Scientist: The target is a bacterial CBS domain-containing protein, possibly just one domain of it. The site combines helices bearing hydrophobic and charged side chains with neighbouring loops.

Target sequence: MLKAKDLMTKDVITISPDATLADAIEILITKKISGMPVIDADKKMIGIISEKDILNFAFSGNLHNTKVKEAMTKNVTSFPPDADIDSITLAIGQHQFRRVPIVEDGKVLGIISRRDIIRVALQLGKK

Starting minibinder, 81 residues: SEEDDENEYAYRMTKIVYNILKNSVKISTAEKVALAKRILKIIRKMGDDSPRMKKIEKELEELLKELEKKLAEEEAAAAKQ

The two are predicted to dock like this:
């Protein structure tokens, strides 16, 4: 049975809660991702900042002065590294998540994207 | 393809920024100019030649020219004080 730790991307792109929304926009564009974990100085995940969060906030405030912590989603669905891929696949399908963080003791160990799940399913179908 | 999905995210975020710059009343003209310049530099460096990305790049360039003209007008008005 594949576990989250077996599939996850370990080089996770993250951002500080004290970065600006303009900083977040630049990273999302250049790294070609739709969202990323917000990590404090102790490497603890405290939220996710996404294109949806930026859009929702865009007509409320100043992007250069607004901190990521002010716009981020704080109630983040995450999974432990020993989670079965089937449970993650179900959650992604049910909630339309594009990616989920893999977290242990509050620290982000990796990310599993919807594309990671599709890639594995296609590989299994080939053999 | 996988690259199509990644370029979709960059394109979509760029469109969101364009819409904010064009329609937001909460962001000063000076801040809009600064963000437009920053985003144009990024997307030019990325080199995405897709028709949709070239279109939004051109729209951002046109918007930046409008914003720079507006900023110059605002600065001229402030200087009369």
């Amino acid at each position: 049975m594949l576990k989250a730790k077996d599939l996850m991307t370990k080089d996770v792109i993250t951002i500080s809660p004290d970065a600006t929304l303009a900083d977040a926009i630049e990273i999302l564009i250049t790294k070609k991702i739709s969202g990323m974990p917000v990590i404090d100085a102790d490497k603890k995940m405290i939220g996710i900042i996404s294109e949806k969060d930026i859009l929702n906030f865009a007509f409320s405030g100043n992007l250069h002065n607004t901190k990521v912590k002010e716009a981020m989603t704080k109630n983040v669905t995450s999974f432990p590294p020993d989670a079965d891929i089937d449970s993650i696949t179900l959650a992604i399908g049910q909630h339309q998540f594009r990616r989920v963080p893999i977290v242990e003791d509050g620290k982000v160990l990796g990310i599993i994207s919807r594309r990671d799940i599709i890639r594995v399913a296609l590989q299994l179908g080939k053999k | 393809s996988e690259e199509d999905d990644e370029n979709e995210y960059a394109y979509r975020m760029t469109k969101i920024v364009y819409n904010i710059l064009k329609n937001s009343v909460k962001i000063s003209t000076a801040e809009k100019v600064a963000l437009a310049k920053r985003i144009l530099k990024i997307i030019r460096k990325m080199g995405d030649d897709s028709p949709r990305m070239k279109k939004i790049e051109k729209e951002l360039e046109e918007l930046l020219k409008e914003l720079e003209k507006k900023l110059a007008e605002e600065e001229a008005a402030a200087a009369k004080q």

Colleague: All the structures and binding effects we discuss are computed, not measured.

Scientist: Is the binder's Y9N variant worse at binding than the starting design?

Colleague: No, it is predicted to be better, and becomes the baseline for further swaps. In the binder's first helix, Y9 lies against target K32, I33, S34 and R98. The smaller asparagine keeps K32 and I33 and hydrogen-bonds to the K32 backbone, which may suit this loop better than a bulky ring.

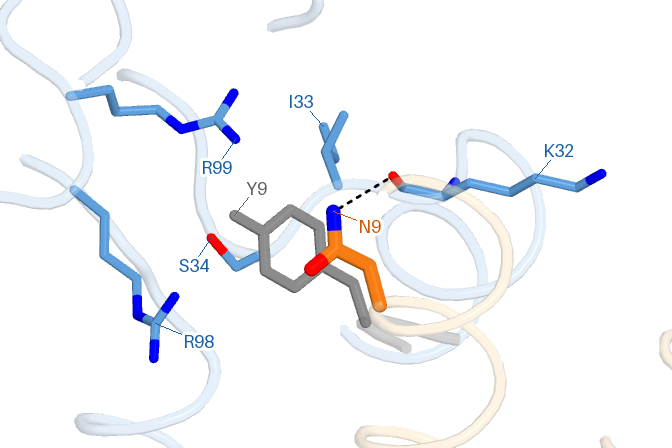
Y9N beside target K32, I33, S34 and R98, with the old side chain gray, the new one orange and target residues blue. In every panel, a dashed line is a polar contact in that particular model; the text goes by what most predictions agree on, which may be fewer bonds.

Scientist: True or false: K26M costs some binding.

Colleague: True, predicted binding is lost, so lysine stays. This binder loop residue shifts from target S60 to G61, while binder R38 loses target A22 and binder M46 loses target I29. Those distant losses may contribute.

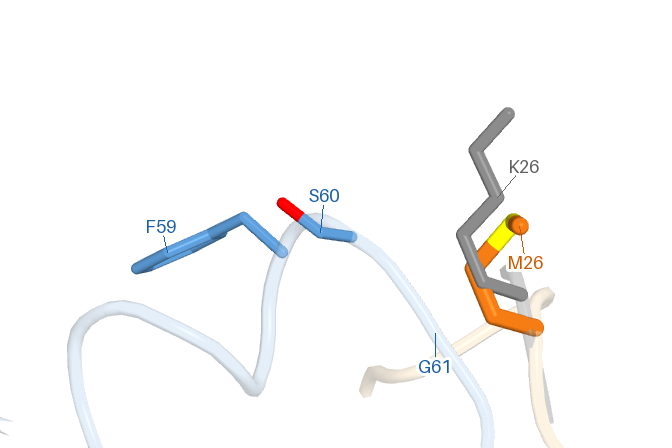
K26M near target F59, S60 and G61.

Scientist: Tell me what D5E does to affinity.

Colleague: It leaves predicted affinity about unchanged and is not kept. Either acid on the first helix forms a salt bridge with target R115, so the extra length apparently adds little.

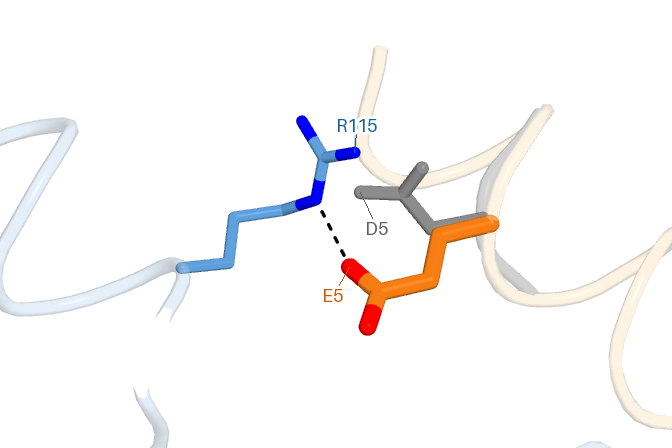
D5E beside target R115.

Scientist: Does D5M+L35F+R38A improve binding?

Colleague: No, it is modelled as roughly neutral, and the baseline stands. On the second helix, F35 settles against target A22, I25, E26, L63 and H64, a patch leucine only grazes. However, the other swaps remove salt bridges to target R115, D23 and E26, so gains and losses may cancel.

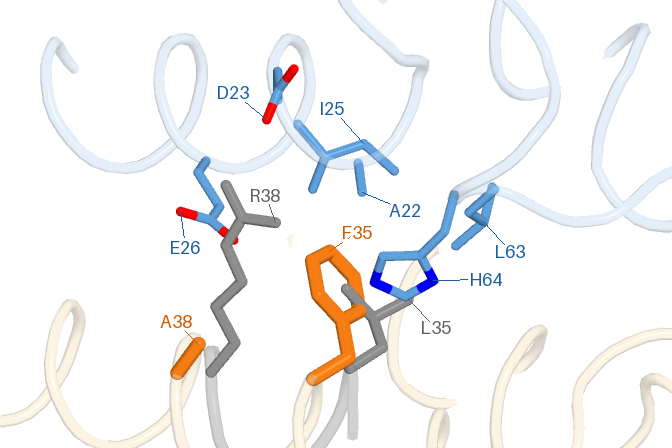
L35F+R38A among target A22, D23, I25, E26, L63 and H64.

Scientist: Evaluate the effect of D5E+I27Q+M46L on affinity.

Colleague: Predicted affinity increases, making this the baseline. In the binder's loop, I27 simply rests on target L63, whereas glutamine's amide hydrogen-bonds to the backbone of target G61 and L63. On the second helix, L46 trades target I29 for T30 and adds a backbone hydrogen bond to target K32. Binder E5 keeps the salt bridge. Since D5E alone is neutral, the other swaps probably matter, but their shares cannot be separated.

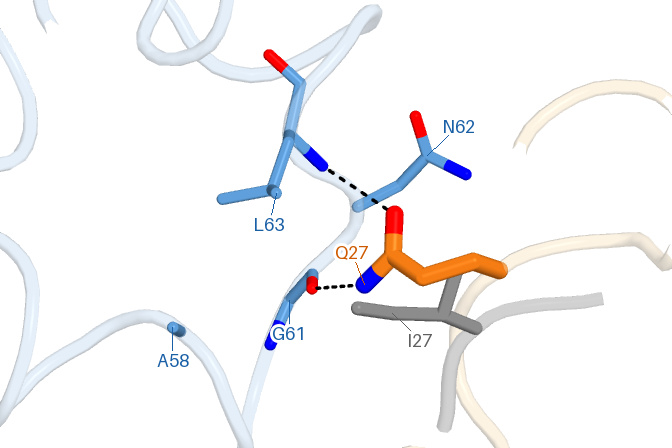
I27Q beside target G61, N62 and L63.

Scientist: Is M13F worse at binding than the baseline?

Colleague: Yes, it is predicted to be worse, so methionine stays. From the first helix, M13 nestles against target L28, I29, E51 and I54. Phenylalanine also reaches target I25, but binder I20 loses target L63. A rigid ring may fit this largely hydrophobic patch less comfortably than a flexible chain.

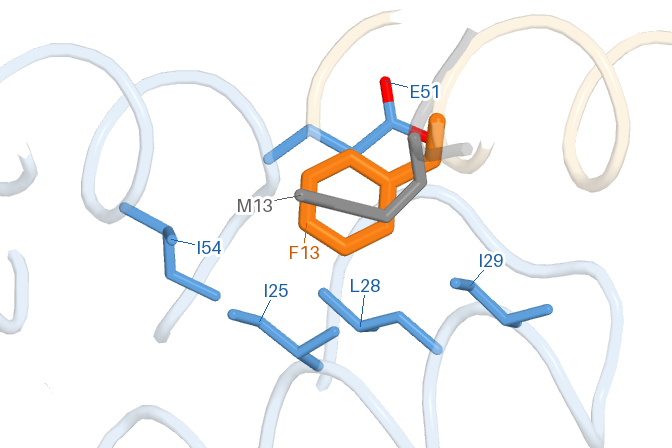
M13F among target I25, L28, I29, E51 and I54.

Scientist: True or false: I39V sacrifices some binding.

Colleague: False; predicted binding is retained, with no change of baseline. Both side chains reach target I29 from the second helix, so isoleucine's extra carbon seems dispensable.

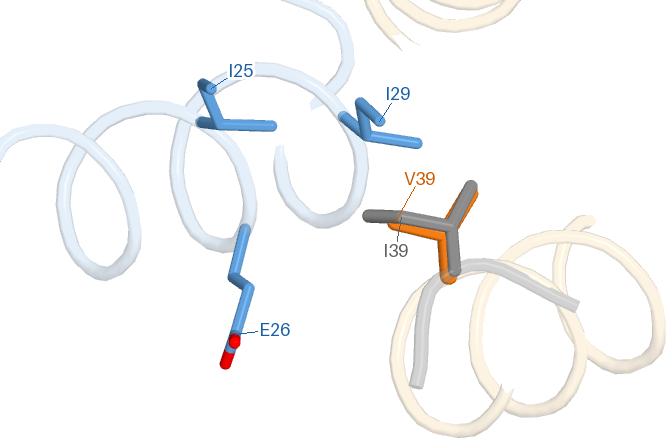
I39V near target I25, E26 and I29.

Scientist: What does E6D+A10V+I39N do to affinity?

Colleague: Computed affinity stays about level, and the swaps are set aside. Binder positions 6 and 10 still touch target K32, and even polar N39 still meets target I29. Binder D6 gains a salt bridge to target R115, perhaps offset by losses such as binder N7's hydrogen bond to target K32.

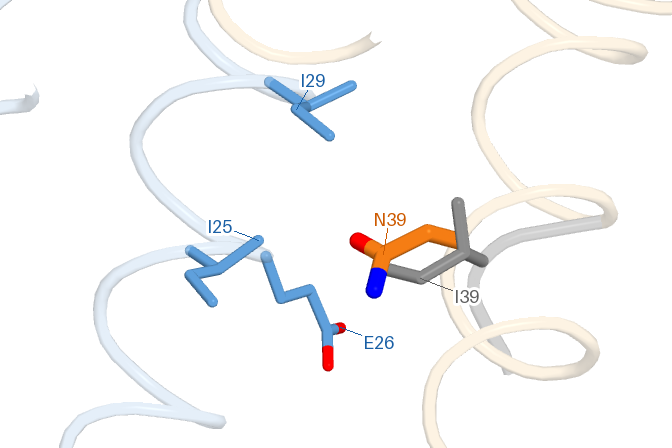
I39N near target I25, E26 and I29.

Scientist: Does R12D+M13L+K26E improve binding?

Colleague: No, predicted binding is far worse, so none is kept. Binder R12's salt bridge to target E51 disappears, L13 sits at target F59 instead of methionine's patch, and binder E26 pairs with target R98. The charge reversals may encourage this rearrangement, but no swap is isolated.

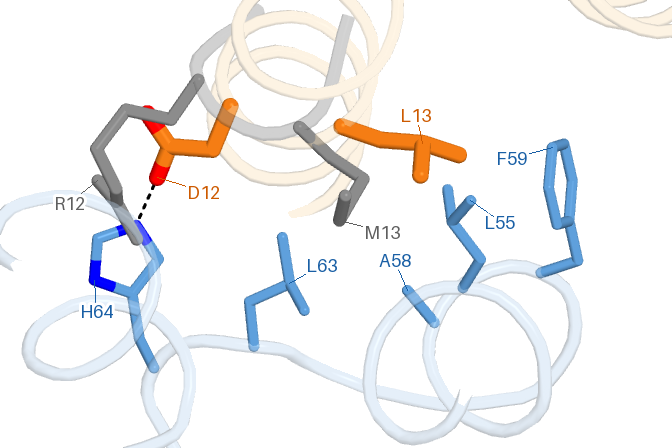
R12D+M13L with target L55, F59, L63 and H64.

Scientist: Evaluate I20S for its effect on affinity.

Colleague: No discernible effect is predicted, and isoleucine stays. On the first helix, I20 contacts target A58, F59 and L63. Serine keeps only A58 but hydrogen-bonds to its backbone, perhaps compensating. Binder Q27 also loses its bonds to target G61 and L63, suggesting they are not indispensable.

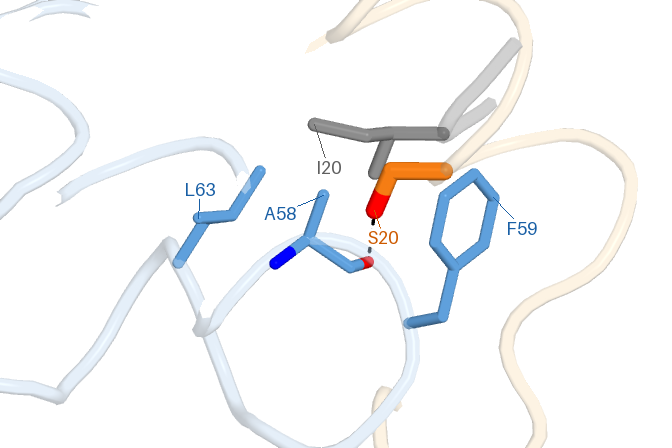
I20S beside target A58, F59 and L63.

Scientist: Does the L35D variant bind worse than the baseline?

Colleague: No, it is computed to be equivalent, and is not adopted. Leucine only brushes target E26, L63 and H64, while aspartate hydrogen-bonds to H64. The position may be exposed enough to tolerate a charge.

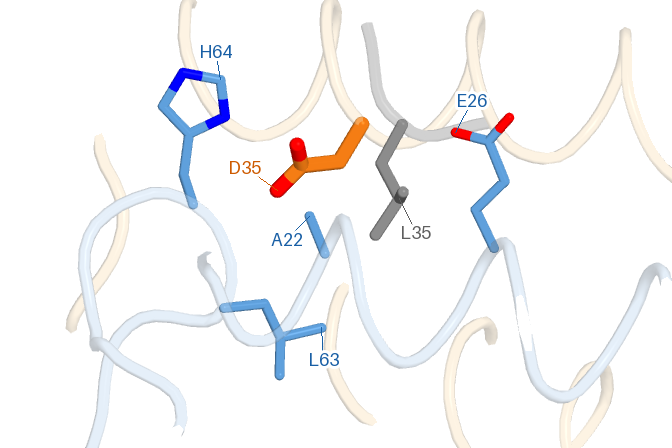
L35D near target E26, L63 and H64.

Scientist: True or false: E6G weakens binding.

Colleague: False; binding is expected to hold, and the baseline stands. Glycine gives up most of glutamate's contact with target K32, so that contact probably contributes little.

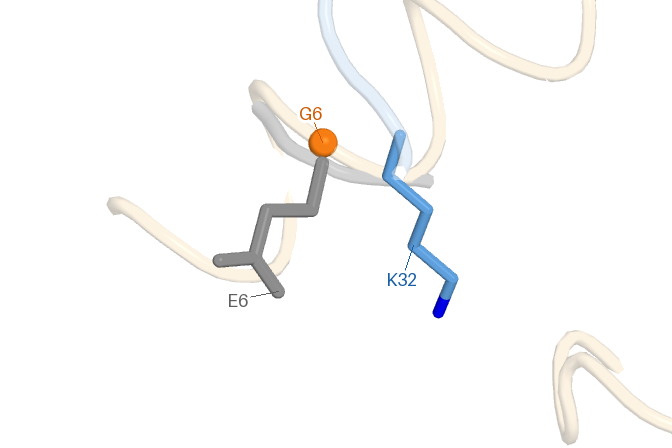
E6G beside target K32.

Scientist: Tell me what K26N+R38L+I42K does to affinity.

Colleague: It lowers predicted affinity sharply and is dropped. The binder sits differently, with N26 at target S34 and E51, and both L38 and K42 at target F59. Binder R38's salt bridge to target E26 is gone, as is binder I42's packing against target E26, I29 and T30. Charging that hydrophobic position may hurt, though this trial cannot single it out.

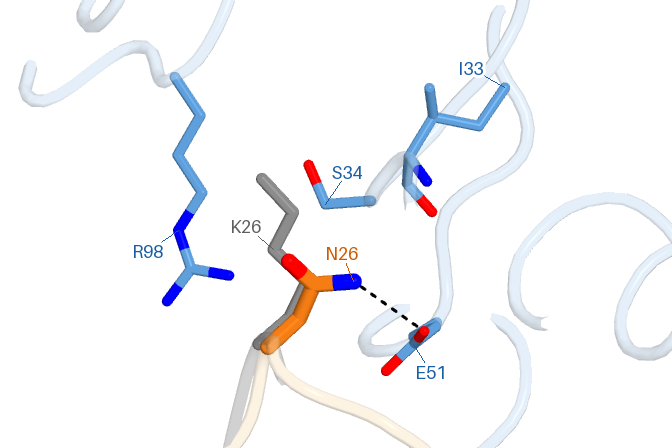
K26N with target I33, S34, E51 and R98.

Scientist: Does E5R+N7K+L35Y improve binding?

Colleague: No, the prediction is roughly neutral, so the baseline holds. Tyrosine makes fuller contact than leucine and hydrogen-bonds to the backbone of target A22. That may balance losing binder E5's salt bridge to target R115 and binder N7's hydrogen bond to target K32.

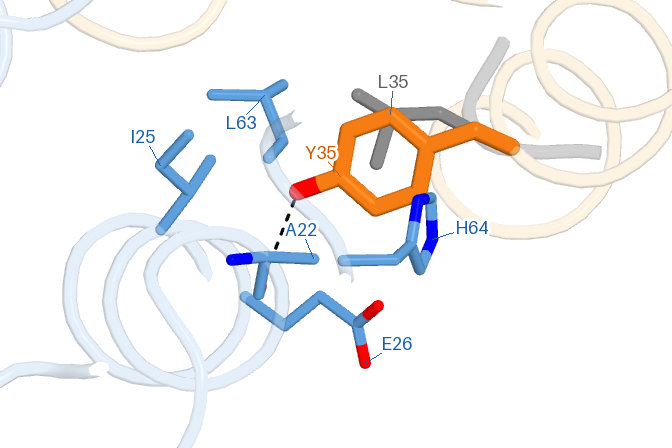
L35Y among target A22, E26, L63 and H64.

Scientist: Evaluate how R12V+E31T+L46K affects affinity.

Colleague: Modelled affinity decreases greatly, and the swaps are discarded. Valine cannot keep the salt bridge to target E51, and threonine on the second helix loses the hydrogen bond to target N62. Binder K46 retains target T30 but leaves K32, possibly through repulsion between lysines. Any of these losses could contribute.

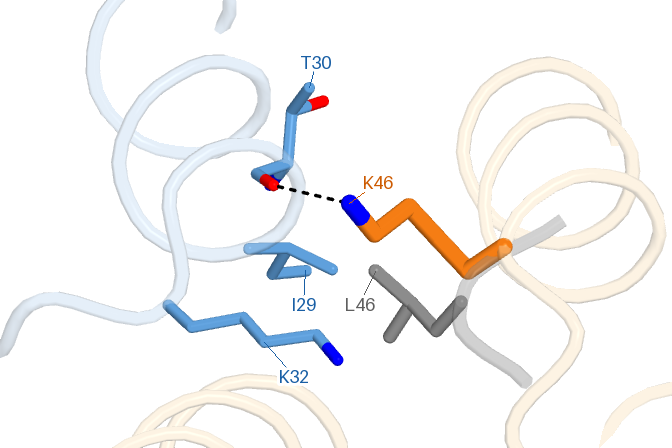
L46K near target I29, T30 and K32.

Scientist: Is K26M, made on the present baseline, worse at binding?

Colleague: No, here it is predicted to be equivalent, and lysine stays. Both residues touch target S60 and G61 and make a backbone hydrogen bond to target N62. Lysine lacks that bond in the earlier baseline, so the loop's altered setting may explain why the swap is now tolerated.

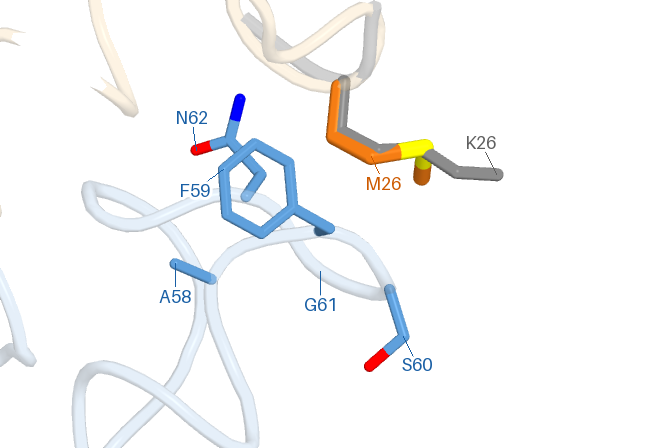
K26M beside target S60, G61 and N62.

Scientist: True or false: A10Q+R12W+T14W costs binding.

Colleague: True, a large loss is predicted, so none is kept. In the baseline, binder A10 touches target K32, R12 pairs with target E51, and T14 skims target I29. The variant cannot be placed reliably, so no new contacts explain the result. Crowding and loss of the salt bridge are only possibilities.

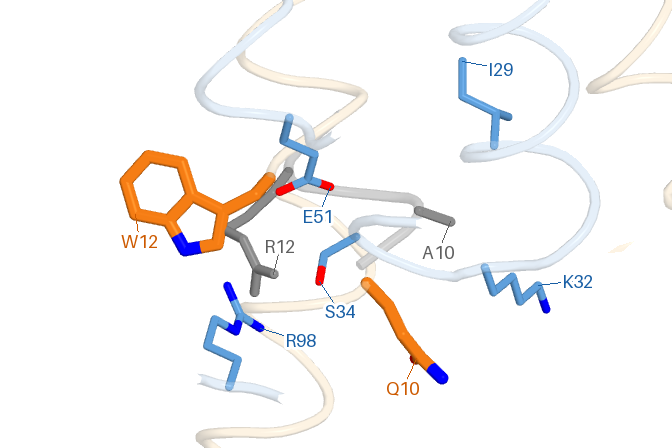
A10Q+R12W with target I29, K32, E51 and R98.

Scientist: Which design is best overall?

Colleague: The one carrying D5E+Y9N+I27Q+M46L. It is predicted to bind far better than the start, with a confidently modelled interface.

Final sequence: SEEDEENENAYRMTKIVYNILKNSVKQSTAEKVALAKRILKIIRKLGDDSPRMKKIEKELEELLKELEKKLAEEEAAAAKQ

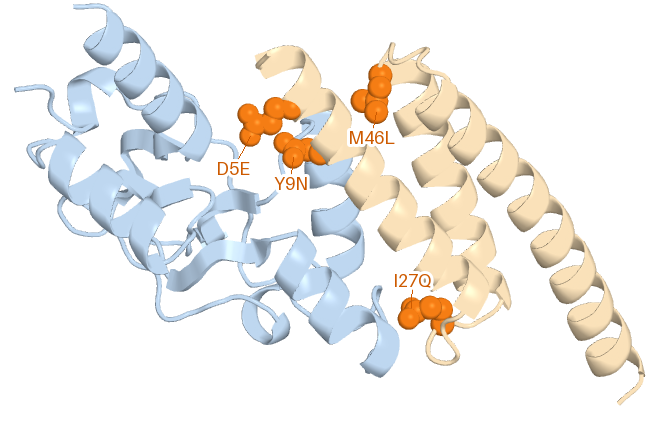
The final complex, with the target pale blue, the binder pale orange and side chains that differ from the start as orange spheres.

Scientist: What does this target want from a binder?

Colleague: The predictions favor a hydrophobic centre with polar partners around it. On the binder's first helix, that means a small amide at 9 for the target K32 backbone, flexible methionine at 13 for the patch around target L28 and I29, and probably arginine at 12 for target E51. Every trial replacing R12 fares far worse, though always with other swaps present.

Combined swaps also suggest glutamine at binder position 27 for the target's G61 to L63 loop, a hydrogen-bonding glutamate at 31, and hydrophobic side chains at 42 and 46. Binder positions 5, 6, 20, 35 and 39 are more forgiving. The predictions argue against aromatic rings at 9 and 13 and, less certainly, against lysine at 42 or 46, combined bulk at 10, 12 and 14, or removing the positive charge at 12.